Fitting a nanobody to the strand edge of an FHA domain

An exposed strand poses an awkward chemical problem: its backbone offers hydrogen bonds, but a partner must also accommodate the greasy and charged side chains around it. Our target, an FHA domain-containing protein from Microbacteriaceae, presents such a site, with a loop alongside. All the complexes here are models, so every binding outcome is a prediction rather than a measurement.

Target sequence: MSDSAPEPAPEPAPERVEIPQPSFMLTLDSGESLEVSANGLVGRMPQPAAGERFAHLVIVTDPSRSVSKTHLEFGFDGEQLWVLDRNSGNGSIIRESGKIPRRADPGRKYIVPRGTRIDMGATHLLID

Starting nanobody: EVQLVESGGGLVQPGGSLRLSCAASGFTFSRSNMAWFRQAPGKEREFVAESDPGGNLEYGASVVGRFTMSRDDSKNTVYLQMNSLRAEDTAVYYCAALVAVSPHIKTWYWGQGTLVTVSS

Predicted starting complex, target first:
């Protein structure tokens, strides 16, 4: 339950997030990292569909153009992170540590643990 | 530093009107999507309205036809005109901006919110 007693205060704060939210670190090929605790899209030029709202739009630089404009979605089921392939052209390969890689069925949510790598064409996303 | 400061909240009777403002600073306002969200007690934050840099507007189903969002790039300010207010519109209203935080990452920044109470 979030703190539902907000007050209009003169104190500026960048964002008041409901505190005990699990978070994951997403690291791009570029070395850029983003800590996430809410949903997002990943791609060359991610575009939410009408009516969709995402806290994060993660742009992937891909000179080979093997990553779709909107390639991967992520979000949370409780404390667990899931990923979902947005019907990408080259698909998404989920690589969990110590397991055989699997290709994600488009539109299906896959719970992924820390240490997972997601291949999207010639690029990848590290989840920690 | 990104700052978003909402104002204009208060107590209003059902059927009444209220206009919210949000003053923004610390980012390139004219290149950012701006939005309004609200959160009623015990509920999840709900989308209300969004304006992209090109002036395209989108509204949540619960408020379409009653609320009008506008932006004034010369003042770095967005507005939410709320008409035909109902008790279920009671919530804290948040201004939000979609800001690039690095060359490859954008994220939403939120204001502190302003309380709107619709009650007789």
């Amino acid at each position: 339950m979030s703190d539902s007693a907000p007050e209009p205060a003169p104190e500026p704060a960048p964002e008041r997030v409901e505190i005990p939210q699990p978070s994951f670190m997403l690291t791009l090929d570029s070395g850029e990292s983003l800590e996430v605790s809410a949903n997002g899209l990943v791609g060359r030029m991610p575009q939410p569909a009408a009516g969709e709202r995402f806290a994060h739009l993660v742009i992937v630089t891909d000179p080979s153009r093997s990553v779709s404009k909107t390639h991967l979605e992520f979000g949370f089921d409780g404390e667990q992170l899931w990923v979902l392939d947005r019907n990408s052209g080259n698909g998404s390969i989920i690589r969990e540590s110590g397991k055989i890689p699997r290709r994600a069925d488009p539109g299906r949510k896959y719970i992924v643990p820390r240490g997972t790598r997601i291949d999207m064409g010639a690029t990848h996303l590290l989840i920690d | 530093e990104v700052q978003l400061v909402e104002s204009g909240g208060g107590l209003v009777q059902p059927g009444g009107s209220l206009r919210l403002s949000c003053a923004a600073s610390g980012f390139t306002f004219s290149r950012s999507n701006m939005a309004w969200f609200r959160q009623a007690p015990g509920k999840e934050r709900e989308f209300v309205a969004e304006s992209d840099p090109g002036g395209n507007l989108e509204y949540g189903a619960s408020v379409v036809g009653r609320f009008t969002m506008s932006r004034d790039d010369s003042k770095n300010t967005v507005y939410l005109q709320m008409n035909s207010l109902r008790a279920e519109d009671t919530a804290v209203y948040y201004c939000a901006a979609l800001v690039a935080v690095s060359p490859h990452i954008k994220t939403w920044y939120w204001g502190q919110g302003t309380l709107v109470t619709v009650s007789s």

Numbering runs sequentially along each chain, without an antibody numbering scheme. Initially, the binder's CDR3 lies along target residues F54 to I59 and reaches E32, L34 and T61. Binder F37, F47, E50 and E58 surround the target's R53. Each candidate makes changes to the template, the best design so far.

Do L98→F and T107→G make the association less stable? Both are in CDR3, where L98 grazes target L57, while T107 rests against target H56 and hydrogen-bonds to it and the A55 backbone.

Result: Yes, predicted association becomes far less stable. No reliable binding arrangement emerges. Glycine removes a hydroxyl and loosens the backbone, while phenylalanine adds bulk, and either could be responsible.

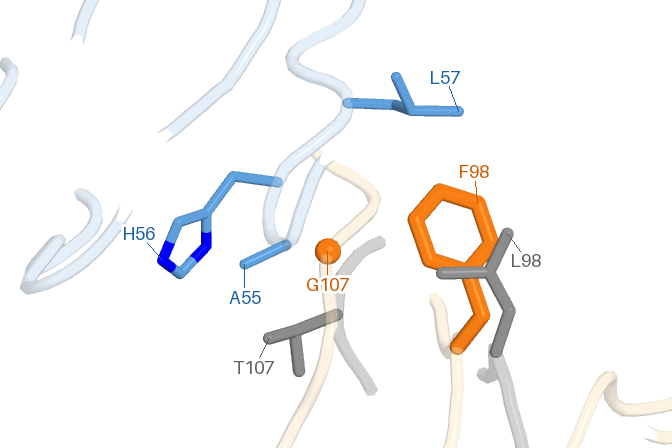
T107→G and L98→F near target A55, H56 and L57, with old side chains gray, new ones orange and target residues blue. In every panel, a dashed line is a polar contact in that particular model; the text counts only contacts that most of the models share.

Should H104→N with W108→R be considered a gain-of-binding variant? In CDR3, H104 hydrogen-bonds to target E32 and T61, packs against E32 and I59, and pairs backbones with I59. W108 hydrogen-bonds to the target's F54 and A55 backbone and leans on A55.

Result: Yes, predicted binding gains greatly, and this becomes the template. N104 keeps only the I59 contacts, while R108 reproduces tryptophan's. The binder shifts, bringing its L98 and K106 against target L57. That added nonpolar packing may explain the gain, though neither change can be credited alone.

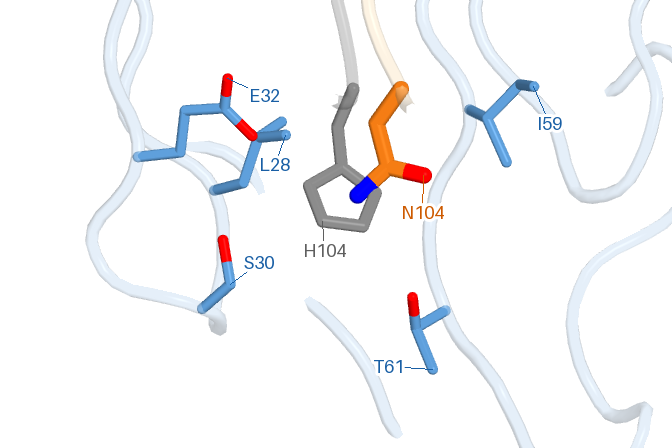
H104→N beside target E32, I59 and T61.

Which direction does binding move with L98→Q and T107→L? Binder L98 now packs against target L57, and T107 still touches and hydrogen-bonds to H56.

Result: Sharply downward in the prediction, with no convincing complex. A polar group replaces a greasy contact and a greasy group replaces a hydrogen bond, so both may be mismatched.

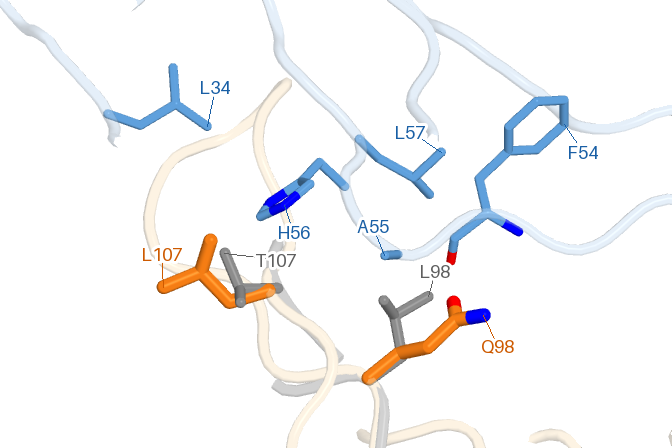
T107→L and L98→Q laid onto the template's pose, near target A55, H56 and L57.

Do I105→L and R108→Y destabilize the complex? CDR3's I105 nestles against target E32 and L34, while R108 holds the F54–A55 backbone.

Result: Yes, the modelled association is much less stable, and its geometry is uncertain. Leucine remains greasy but lacks isoleucine's strand-favoring branch near the backbone. That could matter, as could losing arginine.

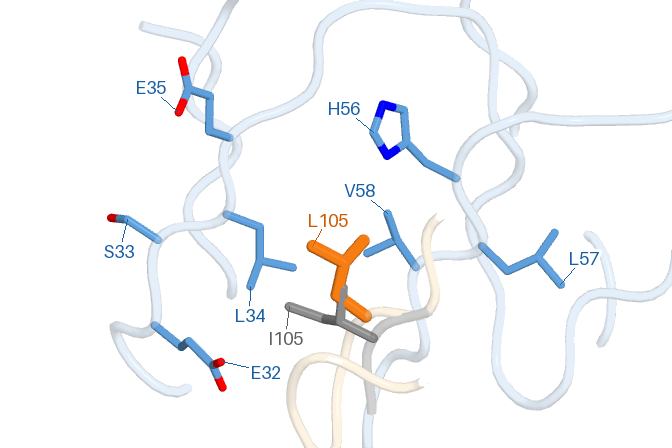
I105→L near target E32, L34 and H56.

Is I105→D with K106→E a gain-of-binding variant? Binder I105 covers target E32 and L34, and K106 both pairs backbones with L57 and lies against it.

Result: No, it is predicted to lose heavily, with no dependable pose. Two new acids near the target's E32 and its leucines plausibly bring repulsion and poorer packing.

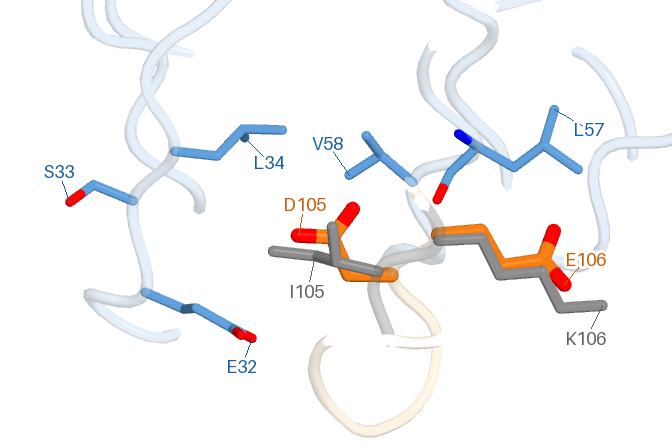
I105→D and K106→E laid onto the template's pose, near target E32, L34 and L57.

Which way does binding move with M34→V and T107→S? The binder's M34, in CDR1, has no consistent target contact. Its T107 packs against and hydrogen-bonds to target H56.

Result: Upward in the prediction, and both changes join the template. The pose adjusts, with S107 keeping the hydrogen bond but losing the packing, and V34 still making no lasting contact. The hydroxyl appears sufficient at 107, though the contacts do not explain the improvement.

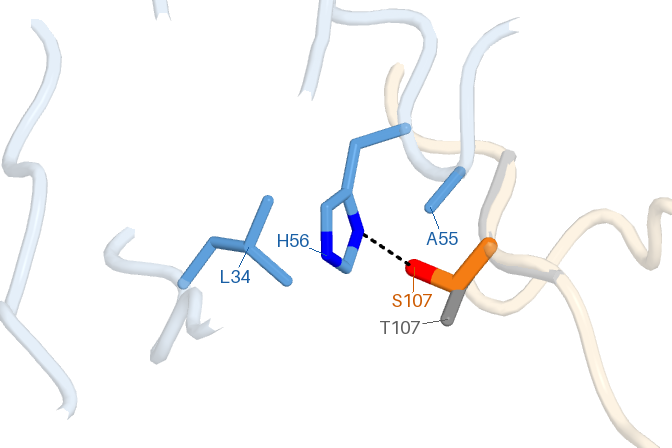
T107→S beside target L34, A55 and H56.

Do P103→I and S107→G make the association less stable? CDR3's P103 only brushes target I59, while S107 hydrogen-bonds to H56.

Result: Yes, computed stability falls steeply, and no pose is trustworthy. The pair removes both a hydroxyl and proline's rigid ring, perhaps leaving the loop too flexible.

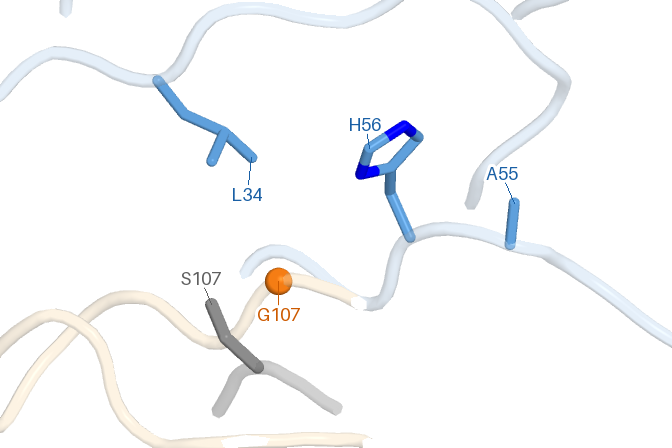
S107→G near target L34, A55 and H56.

Should K106→R with R108→W count as a gain of binding? Binder K106 packs against and pairs with target L57, while R108 engages F54 and A55.

Result: No, predicted binding drops substantially. The backbone bonds survive, but R106 loses the L57 packing. As the binder shifts, its N104 gains hydrogen bonds and packing with target E32, while I105 loses its E32 contact. Preserving charge at 106 is apparently not enough, although the returning tryptophan may share the blame.

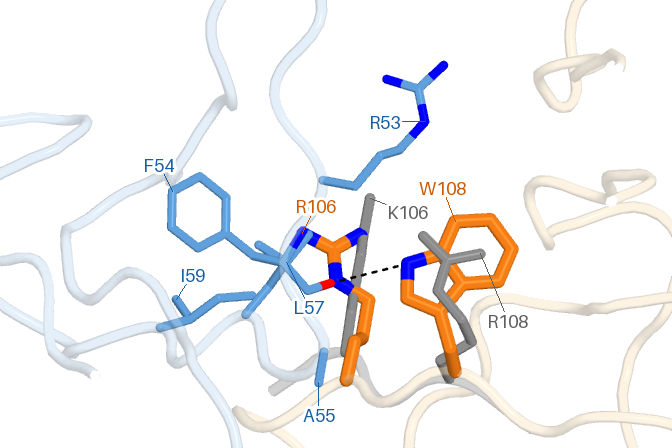
R108→W and K106→R near target F54, A55, L57 and I59.

Where does binding go with L98→I and K106→F? Both original binder side chains press against target L57.

Result: Far downward, the model predicts. In a shifted pose, I98 merely skims target F54 and A55, and F106 keeps its backbone pairing but packs against I59. Binder N104 again gains hydrogen bonds to target E32 as I105 slips off it. Uncovering L57 seems the likely cost.

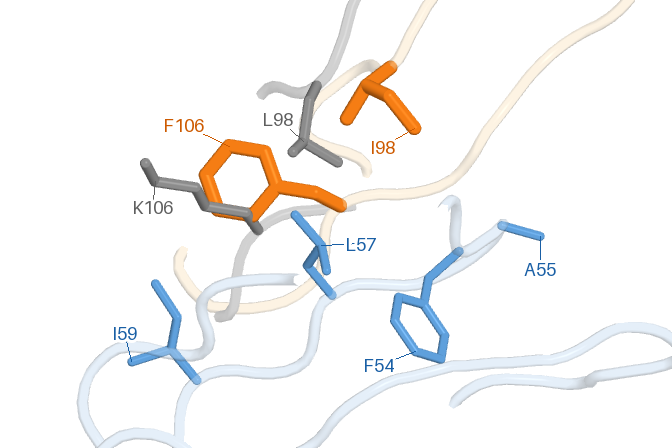
K106→F and L98→I near target F54, A55, L57 and I59.

Do N104→L and K106→Y weaken the association? Binder N104 and K106 pair backbones with target I59 and L57 respectively, each also packing against its partner.

Result: Yes, it is predicted to be much weaker. The pose moves, with L104 retaining asparagine's contacts and Y106 retaining only the backbone pairing. Lysine's slender chain may fit against L57 better than a ring does.

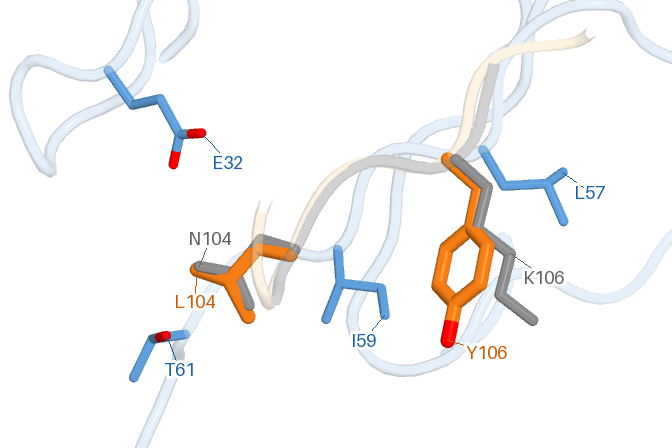
N104→L and K106→Y near target E32, L57 and I59.

Is S102→N with N104→D a gain-of-binding variant? CDR3's S102 hydrogen-bonds to target E32, and N104 sits against I59, backbone to backbone.

Result: No, it loses much of its predicted binding and finds no credible pose. Aspartate may repel the nearby E32, while the longer asparagine may misplace the hydrogen bond from 102.

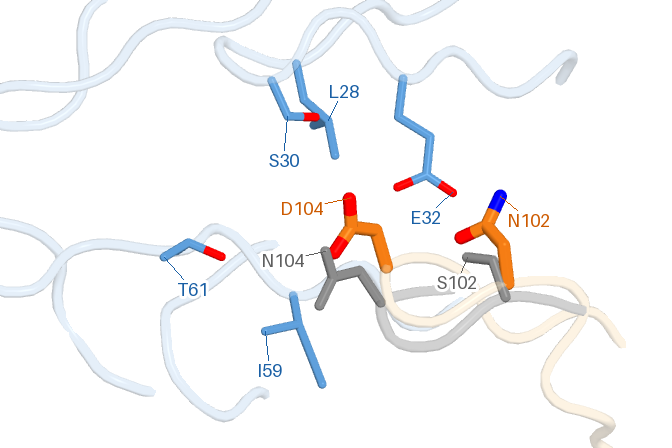
N104→D and S102→N laid onto the template's pose, near target E32, I59 and T61.

Which direction does binding take with N104→K and R108→M? These binder positions hold opposite ends of the paired stretch, at target I59 and at F54–A55.

Result: Steeply downward in the model, leaving the placement unresolved. Lysine could in principle attract target E32, but its length may fit poorly, or methionine may be an inadequate substitute for arginine.

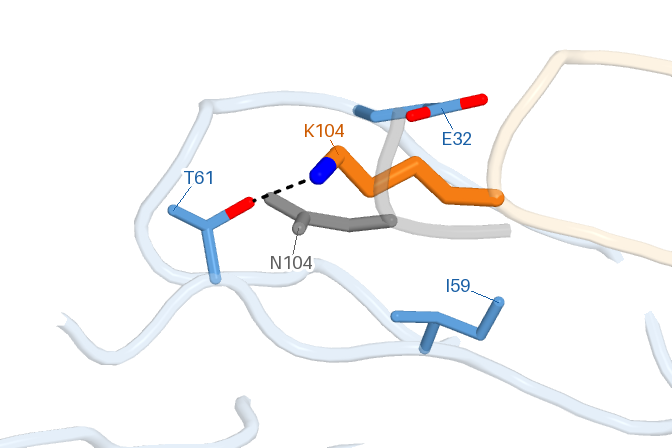
N104→K near target E32, I59 and T61.

Do E58→D and S107→D make the complex less stable? The binder's E58, in CDR2, forms a salt bridge with target R53 and hydrogen-bonds to the G51 backbone. S107 bonds to target H56.

Result: Yes, predicted stability is far lower, with no reliable pose. The shorter acid at 58 may not reach both partners, and a charge at 107 may be costly to bury.

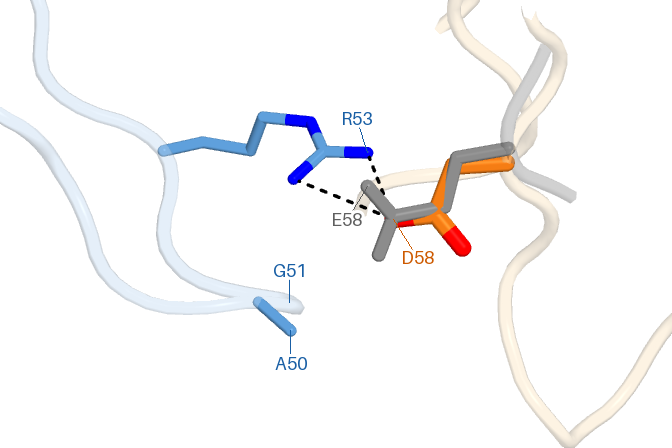
E58→D near target A50, G51 and R53.

Should E58→Y with P103→W be considered a gain of binding? Binder E58 links target G51 and R53, while P103 lightly touches I59.

Result: No, a large loss is predicted. The binder shifts, leaving Y58 grazing target R53 and W103 grazing I59 and T61. The rings apparently offer little to replace the lost salt bridge and hydrogen bond.

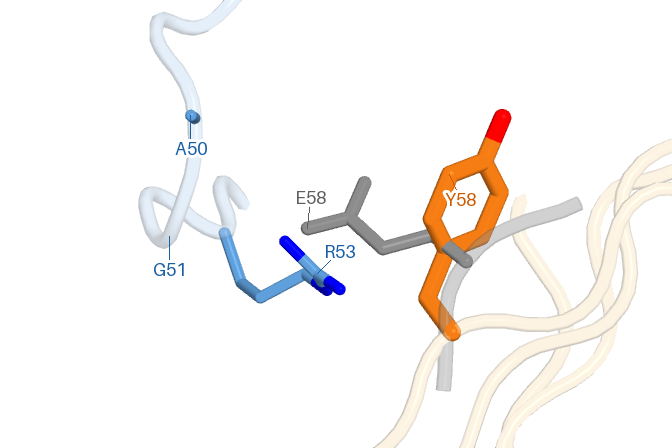
E58→Y near target A50, G51 and R53.

Which way does binding move with S102→D and S107→L? These binder serines hydrogen-bond to target E32 and H56 respectively.

Result: Strongly downward in the prediction, without a convincing complex. Aspartate probably repels E32, and leucine's side chain cannot hydrogen-bond to H56.

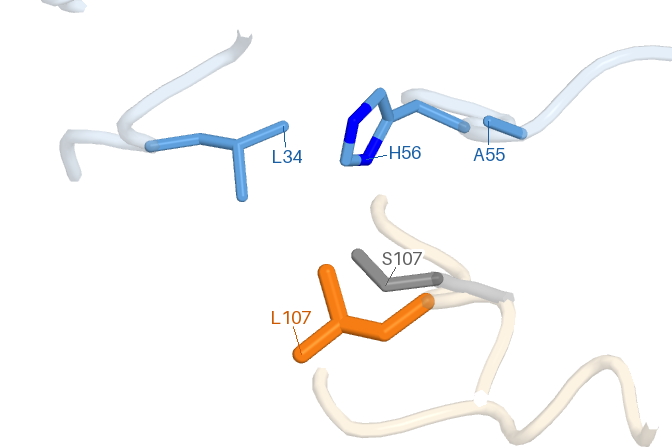
S107→L laid onto the template's pose, near target L34, A55 and H56.

The best design overall carries M34→V, H104→N, T107→S and W108→R. Its interface is confidently modelled, and its predicted binding is far better than the starting nanobody's.

Final sequence: EVQLVESGGGLVQPGGSLRLSCAASGFTFSRSNVAWFRQAPGKEREFVAESDPGGNLEYGASVVGRFTMSRDDSKNTVYLQMNSLRAEDTAVYYCAALVAVSPNIKSRYWGQGTLVTVSS

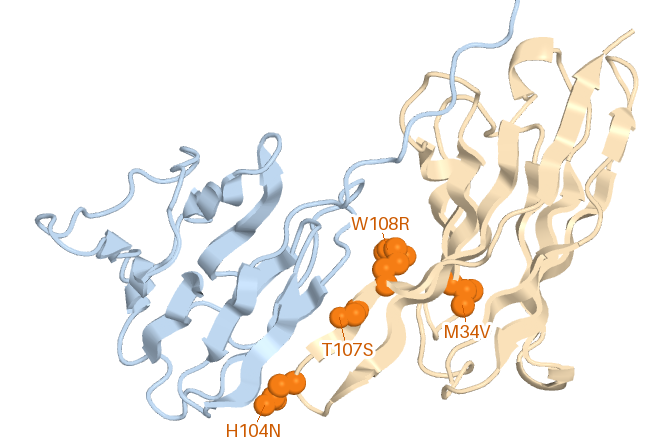
The whole final complex, with the target pale blue, the binder pale orange and changed side chains as orange spheres.

For this target, the predictions favor a CDR3 that pairs its backbone at 104, 106 and 108 with target I59, L57 and A55, preferably through asparagine, lysine and arginine. They favor L98 joining K106 against target L57, I105 against target E32 and L34, and small hydroxyl side chains at 102 and 107 for target E32 and H56. Target R53 is held by the binder's F47 and two glutamates, E50 and E58.

Changes always came in pairs, so individual preferences remain inferences. Still, the predictions argue against new acids in CDR3, rings at 106, glycine or leucine at 107, and replacing binder L98, P103 or E58. Extra hydrogen bonds to target E32 do not appear to compensate for lost packing on L57.